The target is a DUF7674 domain-containing protein from the Chryseobacterium group, possibly one domain of it: MQKINQKKTVEYLKAFYPDIKNEITNLSDRNNFAGIMQTTVDHMKDLLEQTKIQSMIRNLKRMDWIYKRGNSYVRYLIENIFIRSFESLKRKTNPQQWRFLFQEIPADFKNIYMEQTRRDHQLINRS

The starting binder is an antibody Fv, numbered sequentially along each chain: VH: QVQLVQSGAEVKKPGASVKVSCKASGYTFTFYRIHWVRQAPGQGLEWMGYINTDTGDTKYNEKFRGKATMTSDTSASTAYMELSSLRSDDTAVYYCARDTLIGEGLGYWGQGTTVTVSS VL: DIVMTQSPSTLSASVGDRVTITCKASQDIIEFLAWYQQKPGKAPKLLISDADTLQSGVPSRFSGSGSGTEFTLTISSLQPDDFATYFCQQLFSEKQTFGQGTKLEIK

Modelled complex:
Amino acid sequence: MQKINQKKTVEYLKAFYPDIKNEITNLSDRNNFAGIMQTTVDHMKDLLEQTKIQSMIRNLKRMDWIYKRGNSYVRYLIENIFIRSFESLKRKTNPQQWRFLFQEIPADFKNIYMEQTRRDHQLINRS
Amino acid sequence: QVQLVQSGAEVKKPGASVKVSCKASGYTFTFYRIHWVRQAPGQGLEWMGYINTDTGDTKYNEKFRGKATMTSDTSASTAYMELSSLRSDDTAVYYCARDTLIGEGLGYWGQGTTVTVSS
Amino acid sequence: DIVMTQSPSTLSASVGDRVTITCKASQDIIEFLAWYQQKPGKAPKLLISDADTLQSGVPSRFSGSGSGTEFTLTISSLQPDDFATYFCQQLFSEKQTFGQGTKLEIK
Repeated sequence: MQKINQKKTVEYLKAFYPDIKNEITNLSDRNNFAGIMQTTVDHMKDLLEQTKIQSMIRNLKRMDWIYKRGNSYVRYLIENIFIRSFESLKRKTNPQQWRFLFQEIPADFKNIYMEQTRRDHQLINRS
Repeated sequence: QVQLVQSGAEVKKPGASVKVSCKASGYTFTFYRIHWVRQAPGQGLEWMGYINTDTGDTKYNEKFRGKATMTSDTSASTAYMELSSLRSDDTAVYYCARDTLIGEGLGYWGQGTTVTVSS
Repeated sequence: DIVMTQSPSTLSASVGDRVTITCKASQDIIEFLAWYQQKPGKAPKLLISDADTLQSGVPSRFSGSGSGTEFTLTISSLQPDDFATYFCQQLFSEKQTFGQGTKLEIK
């Protein structure tokens, strides 16, 4: 299978995240792929505020499906926008919610998140 | 072990209502959706909808909107599906089911509840 | 709505046969498809998720393949326990839909 590019990613995101399909379409018309990824982050936060944890887990698995098949640019966006946002999600959860979400986060996403967190702590400690 | 146990068979007259229960055990009830699936005699499976057991939010197959009402009681780890204004073509087996992992298929099923609607 | 169409509707086969059941989707569902086995009077049993992932405890003679709009369930060497009705299900959309079923009968 050929690796998924930005345009194919947009098609999949519109299907996987139907509640934000119109915003994804508007951003895609302006070639704003970073903005599209940020919109998926904003949607995850909205789901959390509504306590729709089950929908969050479904969306995590769909994003992982794209990540595993994406080209380097698609993976870069997921790592640096979508996964980068996990610390913000953690801060909005109670410990029980976070424990459940973290167990269901895909393994490669966990690894990337933990490395980002480690690097952030090192930078803070140097300043 | 995950288990879904449904209420027993029901025989109803047209125009009546029935409420089917689905008691869950072996997992945290509010972490997974409960789906309802219908199978009329000699027919295939029809997805009726799900309930988000955490929030009470529902998604219905449009065919069953107004016919079926899905609810849950988190303190009892039990989902309910009520059928209103019963007709003879509502005669079917009704299953509750839960995902194996969220979004990866229905890995856990109740035993089914037969609802028979006859004059 | 995503319509799932199975073929054949009924399949007659003998023990030891290789059988193939096809499921077609009305639109691209990628790999988000499950297969179920159902015996009379019993709840369906999940066999395969994600088009090709065999569930725990399911015999290795069962396999799934496909992506996009066309999917197959294959039983490599039919056993007596395999005579049942088989359903596919798309999980791509939140409104899920089943195929109409394929009844596998003894010849």

The site is mostly helical. The heavy chain meets the target around Thr51, Gln54, Arg58 and Phe100, while the light chain covers target Tyr12, Phe16, Arg62 and Trp65. All structures and binding outcomes here come from prediction, and none is measured.

Problem: Heavy-chain Phe31 rests against target Phe100, and its backbone hydrogen-bonds to target Gln54. What does F31S do?

Solution: Predicted affinity decreases, and the start remains the running best. The variant cannot be placed reliably on the target, perhaps because serine cannot replace the aromatic packing.

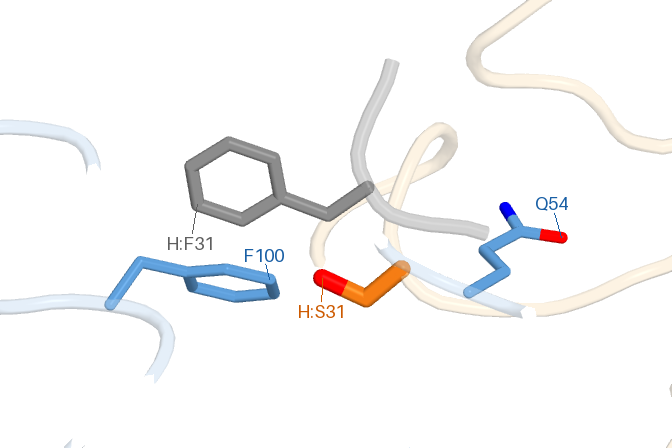
Heavy-chain F31S is shown with the old side chain gray, the new one orange, and target Gln54 and Phe100 blue. Dashes in these pictures mark polar contacts in a single prediction; the text goes by what most predictions agree on, which may be fewer bonds.

Problem: Heavy-chain Asp99, in CDR-H3, has no consistent target contact. How does D99E fare?

Solution: Predicted affinity increases greatly, making this the running best. Glu99 forms a salt bridge with target Arg58, probably because its extra methylene brings the charge within reach.

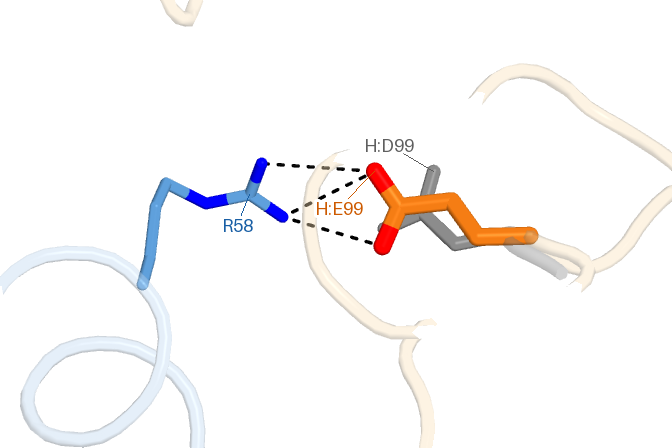
Heavy-chain D99E is shown with target Arg58.

Problem: Heavy-chain Arg33, in CDR-H1, hydrogen-bonds to target Gln54 and Ser55 and lies near target Arg58. What follows from R33E?

Solution: The modelled interaction gets stronger, and the substitution is carried forward. Glu33 lies against Gln54 and forms a salt bridge with Arg58. Turning repulsion into attraction is the likely benefit.

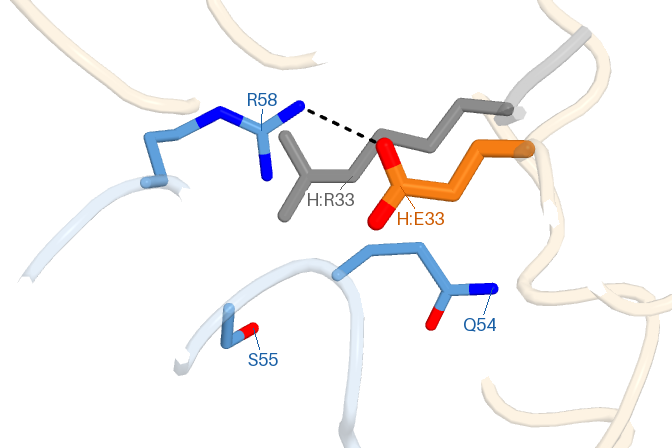
Heavy-chain R33E is shown with target Gln54, Ser55 and Arg58.

Problem: Light-chain Glu31, in CDR-L1, hydrogen-bonds to target Trp65 and forms a salt bridge with target Arg69. What about E31D?

Solution: It is predicted to be damaging and is dropped. Asp31 only grazes both partners, suggesting that the same charge on a shorter side chain cannot reach them properly.

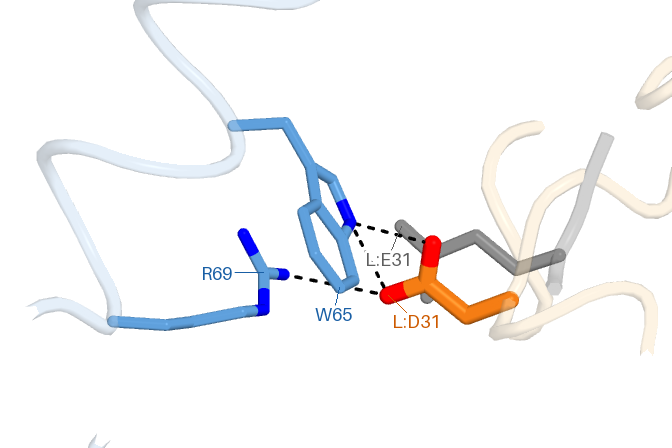
Light-chain E31D is shown with target Trp65 and Arg69.

Problem: Heavy-chain Thr55, in CDR-H2, touches Thr51 in a target loop. How does T55N compare?

Solution: It is predicted to be advantageous and joins the running best. Asn55 keeps that contact and hydrogen-bonds to the backbone of target Gln50 and Thr51. Heavy-chain Asn52 moves its hydrogen bond from target Gln54 to the Thr51 backbone, and heavy-chain Asp54 also meets Thr51. The amide appears to support a small network around the loop.

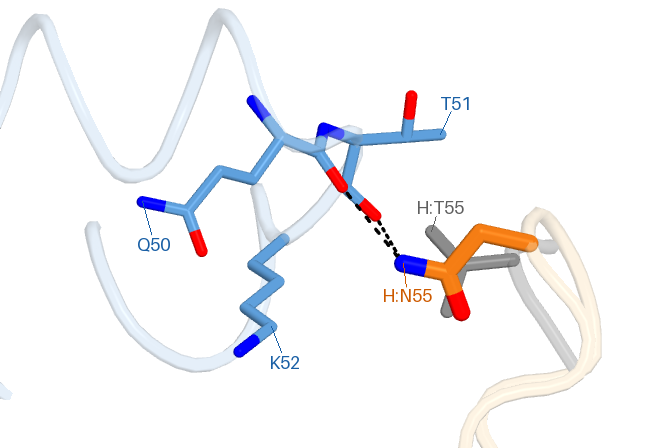
Heavy-chain T55N is shown with target Gln50, Thr51 and Lys52.

Problem: Heavy-chain Tyr32, in CDR-H1, leans on target Phe100 and hydrogen-bonds to target Glu104. What is the effect of Y32M?

Solution: The variant is less likely to bind, by the model, and is set aside. Met32 touches target Gln54 and Phe100 but loses the Glu104 bond, while heavy-chain Thr30 and Phe31 lose their backbone bonds to Gln54. A flexible side chain may support this loop less well than a ring.

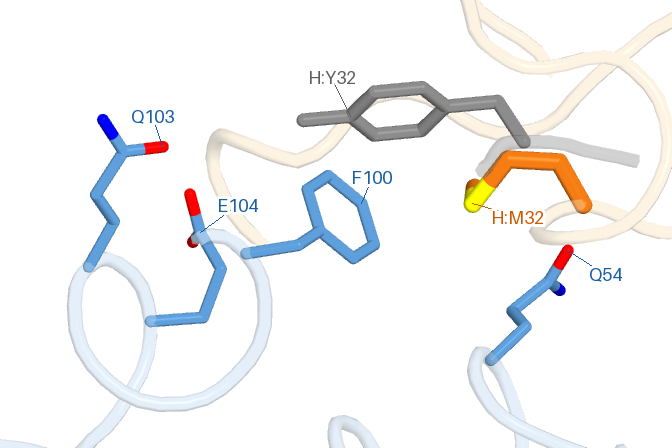
Heavy-chain Y32M is shown with target Gln54, Phe100 and Glu104.

Problem: Light-chain Ile30 sits against target Tyr12, Phe16 and Trp65. What happens with I30L?

Solution: Predicted affinity is about unchanged, and Ile30 stays. Leucine meets the same three rings, so either aliphatic shape seems to suit this patch, although light-chain Glu31 loses its salt bridge to target Arg69.

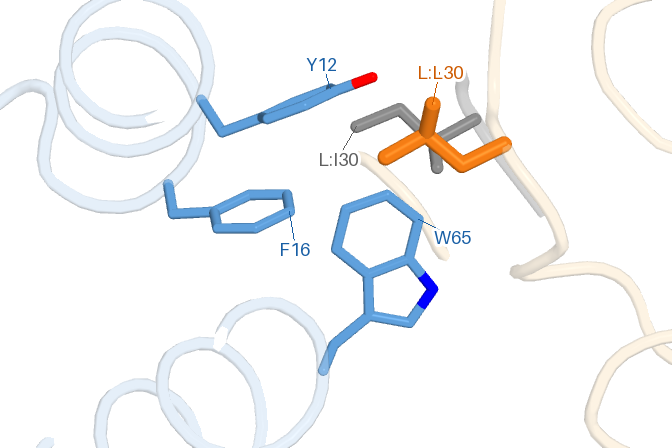
Light-chain I30L is shown with target Tyr12, Phe16 and Trp65.

Problem: Heavy-chain Leu101, in CDR-H3, contacts target Glu104. Where does L101F rank?

Solution: It scores about level with the running best and is not adopted. Phe101 also contacts Glu104, and its larger surface apparently adds little.

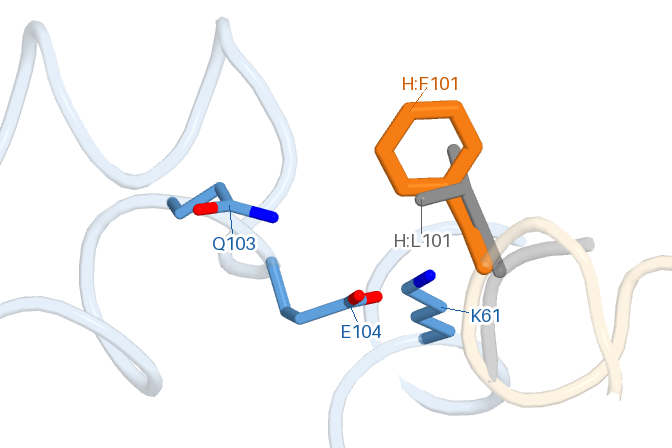
Heavy-chain L101F is shown with target Lys61, Gln103 and Glu104.

Problem: Heavy-chain L101K puts a positive charge where leucine touches target Glu104. What results?

Solution: The substitution is predicted to be tolerated, though Leu101 is retained. Lysine only brushes target Lys61 and Glu104, forming no salt bridge. This side chain probably contributes little to the interface.

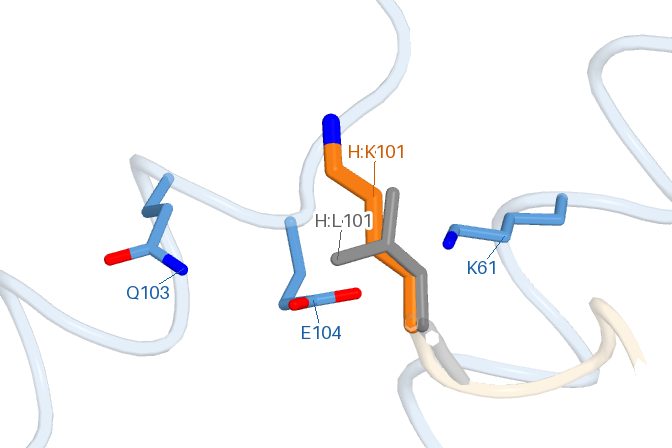
Heavy-chain L101K is shown with target Lys61, Gln103 and Glu104.

Problem: Heavy-chain Glu33 touches target Gln54 and pairs with target Arg58. What does E33G do?

Solution: The modelled interaction gets weaker, so Glu33 stays. Glycine makes a backbone hydrogen bond to Gln54, and heavy-chain Asp57 gains a salt bridge to target Lys52. These seemingly cannot offset losing the Arg58 pairing and the bond from heavy-chain Asn52 to target Thr51.

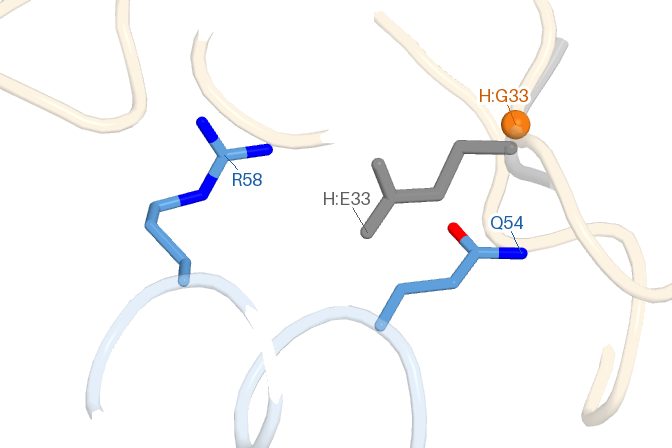
Heavy-chain E33G is shown with target Gln54 and Arg58.

Problem: Heavy-chain Ile102, in CDR-H3, sits among target Gln54, Ile57, Arg58 and Glu104, with backbone hydrogen bonds to target Lys61 and Glu104. How does I102F fare?

Solution: Predicted affinity decreases sharply, and the variant is discarded. No dependable bound arrangement emerges. The rigid ring may be too bulky for the space isoleucine fills.

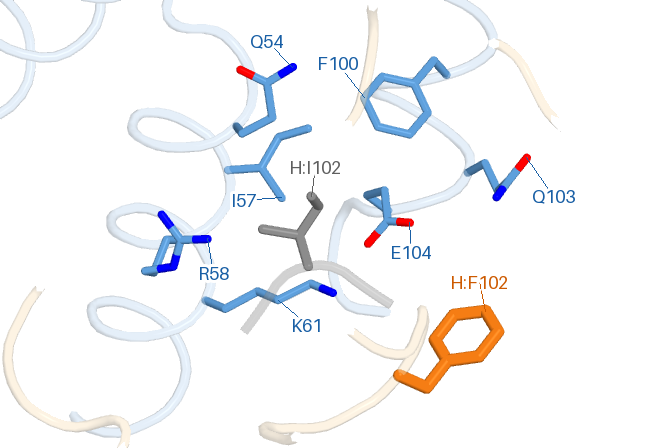
Heavy-chain I102F is overlaid on the earlier design's pose, with target Gln54, Ile57, Arg58 and Glu104.

Problem: Heavy-chain I102Y replaces the same isoleucine, beside target Ile57 and Arg58, with a hydroxyl-bearing ring. What is the outcome?

Solution: It scores far below the running best, which stands. Its placement is again uncertain, and a hydroxyl would presumably do nothing to relieve crowding.

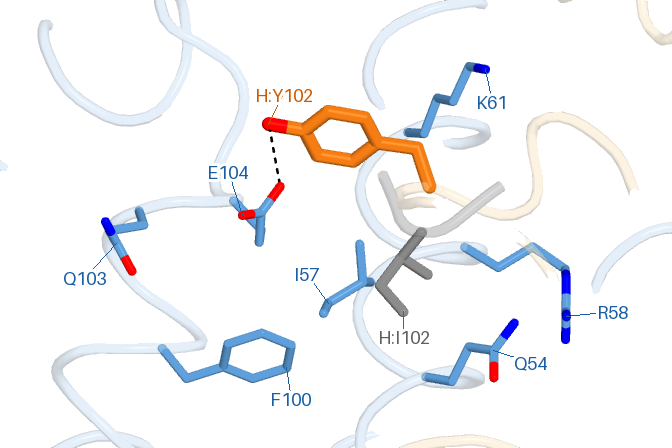
Heavy-chain I102Y is shown with target Gln54, Ile57, Arg58 and Glu104.

Problem: Heavy-chain I102H offers those target neighbours a smaller, polar ring. How does it compare with isoleucine?

Solution: It is predicted to be severely damaging, so Ile102 remains. His102 keeps only a faint contact with target Lys61, and heavy-chain Thr30, Phe31 and Tyr32 lose hydrogen bonds to the target. Together, the three rings suggest a need for a branched aliphatic shape.

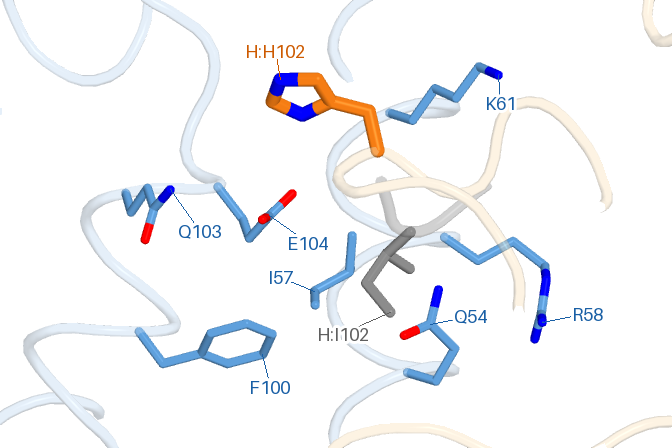
Heavy-chain I102H is shown with target Ile57, Arg58, Lys61 and Glu104.

Problem: Heavy-chain Y32H changes the tyrosine that contacts target Phe100 and Glu104. What follows?

Solution: The modelled interaction holds roughly steady, and Tyr32 is kept. Histidine still rests on Phe100 without bonding to Glu104, implying that the ring matters more than that hydrogen bond.

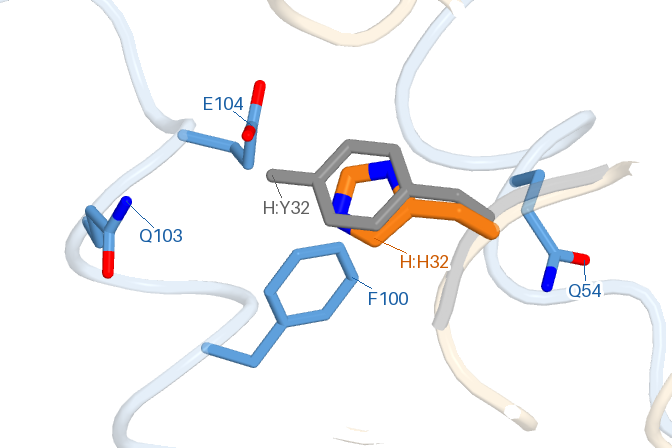
Heavy-chain Y32H is shown with target Phe100 and Glu104.

Problem: Heavy-chain Y32D swaps that tyrosine, next to target Phe100 and Glu104, for a short acid. What happens?

Solution: By the model, this variant is far less likely to bind, and it is dropped. Asp32 scarcely reaches target Gln54, the Phe100 packing disappears, and heavy-chain Thr30 loses its bond to Gln54. Losing the ring probably hurts, and repulsion from Glu104 may add to the cost.

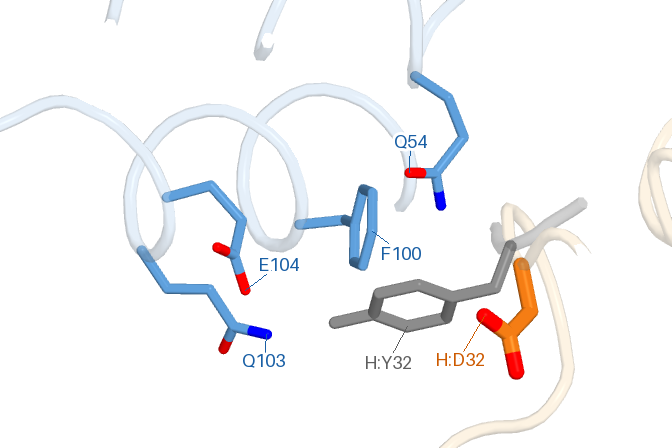
Heavy-chain Y32D is shown with target Gln54, Phe100 and Glu104.

Problem: Heavy-chain Asn55 hydrogen-bonds to the backbone of target Gln50 and Thr51. What is the effect of N55Y?

Solution: The modelled interaction gets much weaker, and Asn55 stays. Tyrosine lies against target Thr51 and Lys52 without those bonds, and heavy-chain Phe31, Tyr32 and Glu33 each lose a packing contact. Its bulk may shift the neighbouring CDR-H1 loop relative to the target.

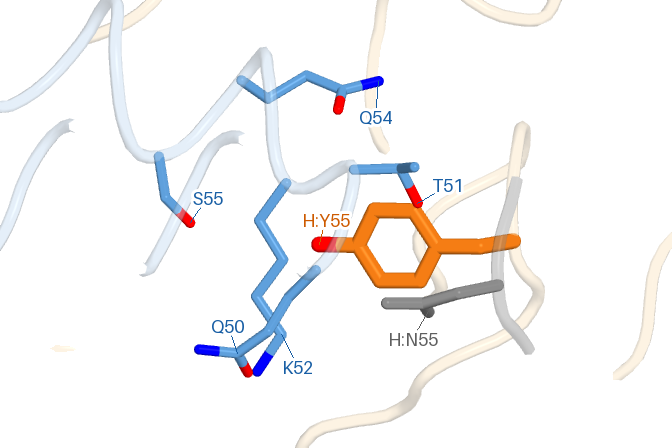
Heavy-chain N55Y is shown with target Gln50, Thr51 and Lys52.

The overall best design carries heavy-chain D99E, R33E and T55N, and its predicted affinity is far above that of the start: VH: QVQLVQSGAEVKKPGASVKVSCKASGYTFTFYEIHWVRQAPGQGLEWMGYINTDNGDTKYNEKFRGKATMTSDTSASTAYMELSSLRSDDTAVYYCARETLIGEGLGYWGQGTTVTVSS VL: DIVMTQSPSTLSASVGDRVTITCKASQDIIEFLAWYQQKPGKAPKLLISDADTLQSGVPSRFSGSGSGTEFTLTISSLQPDDFATYFCQQLFSEKQTFGQGTKLEIK

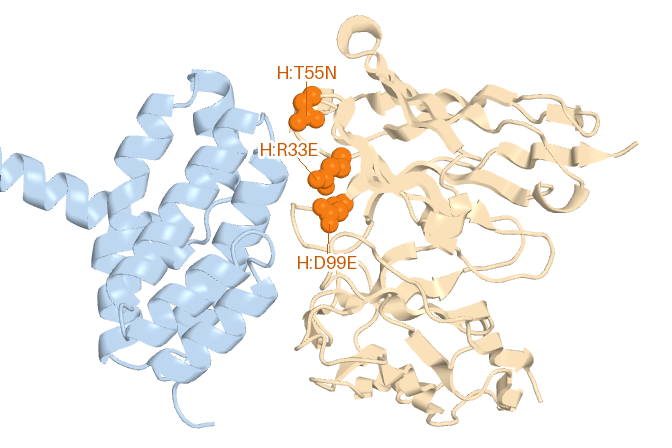
The final complex is shown with the target pale blue, the binder pale orange, and side chains that differ from the start as orange spheres.

Against this target, the predictions favor glutamates at heavy-chain positions 33 and 99, both pairing with target Arg58. Elsewhere on the heavy chain, they favor isoleucine at 102 beside target Ile57, rings at 31 and 32 against target Phe100, and asparagine at 55 to bond with the target backbone. Heavy-chain position 101 accepts varied side chains. On the light chain, they favor isoleucine or leucine at 30 for the aromatic patch and glutamate at 31 to reach target Trp65 and Arg69.

The predictions argue against the shorter aspartate at heavy-chain 99 or light-chain 31. On the heavy chain, they also disfavor arginine or glycine at 33, rings at 102, tyrosine at 55, and removing the ring at 31 or 32.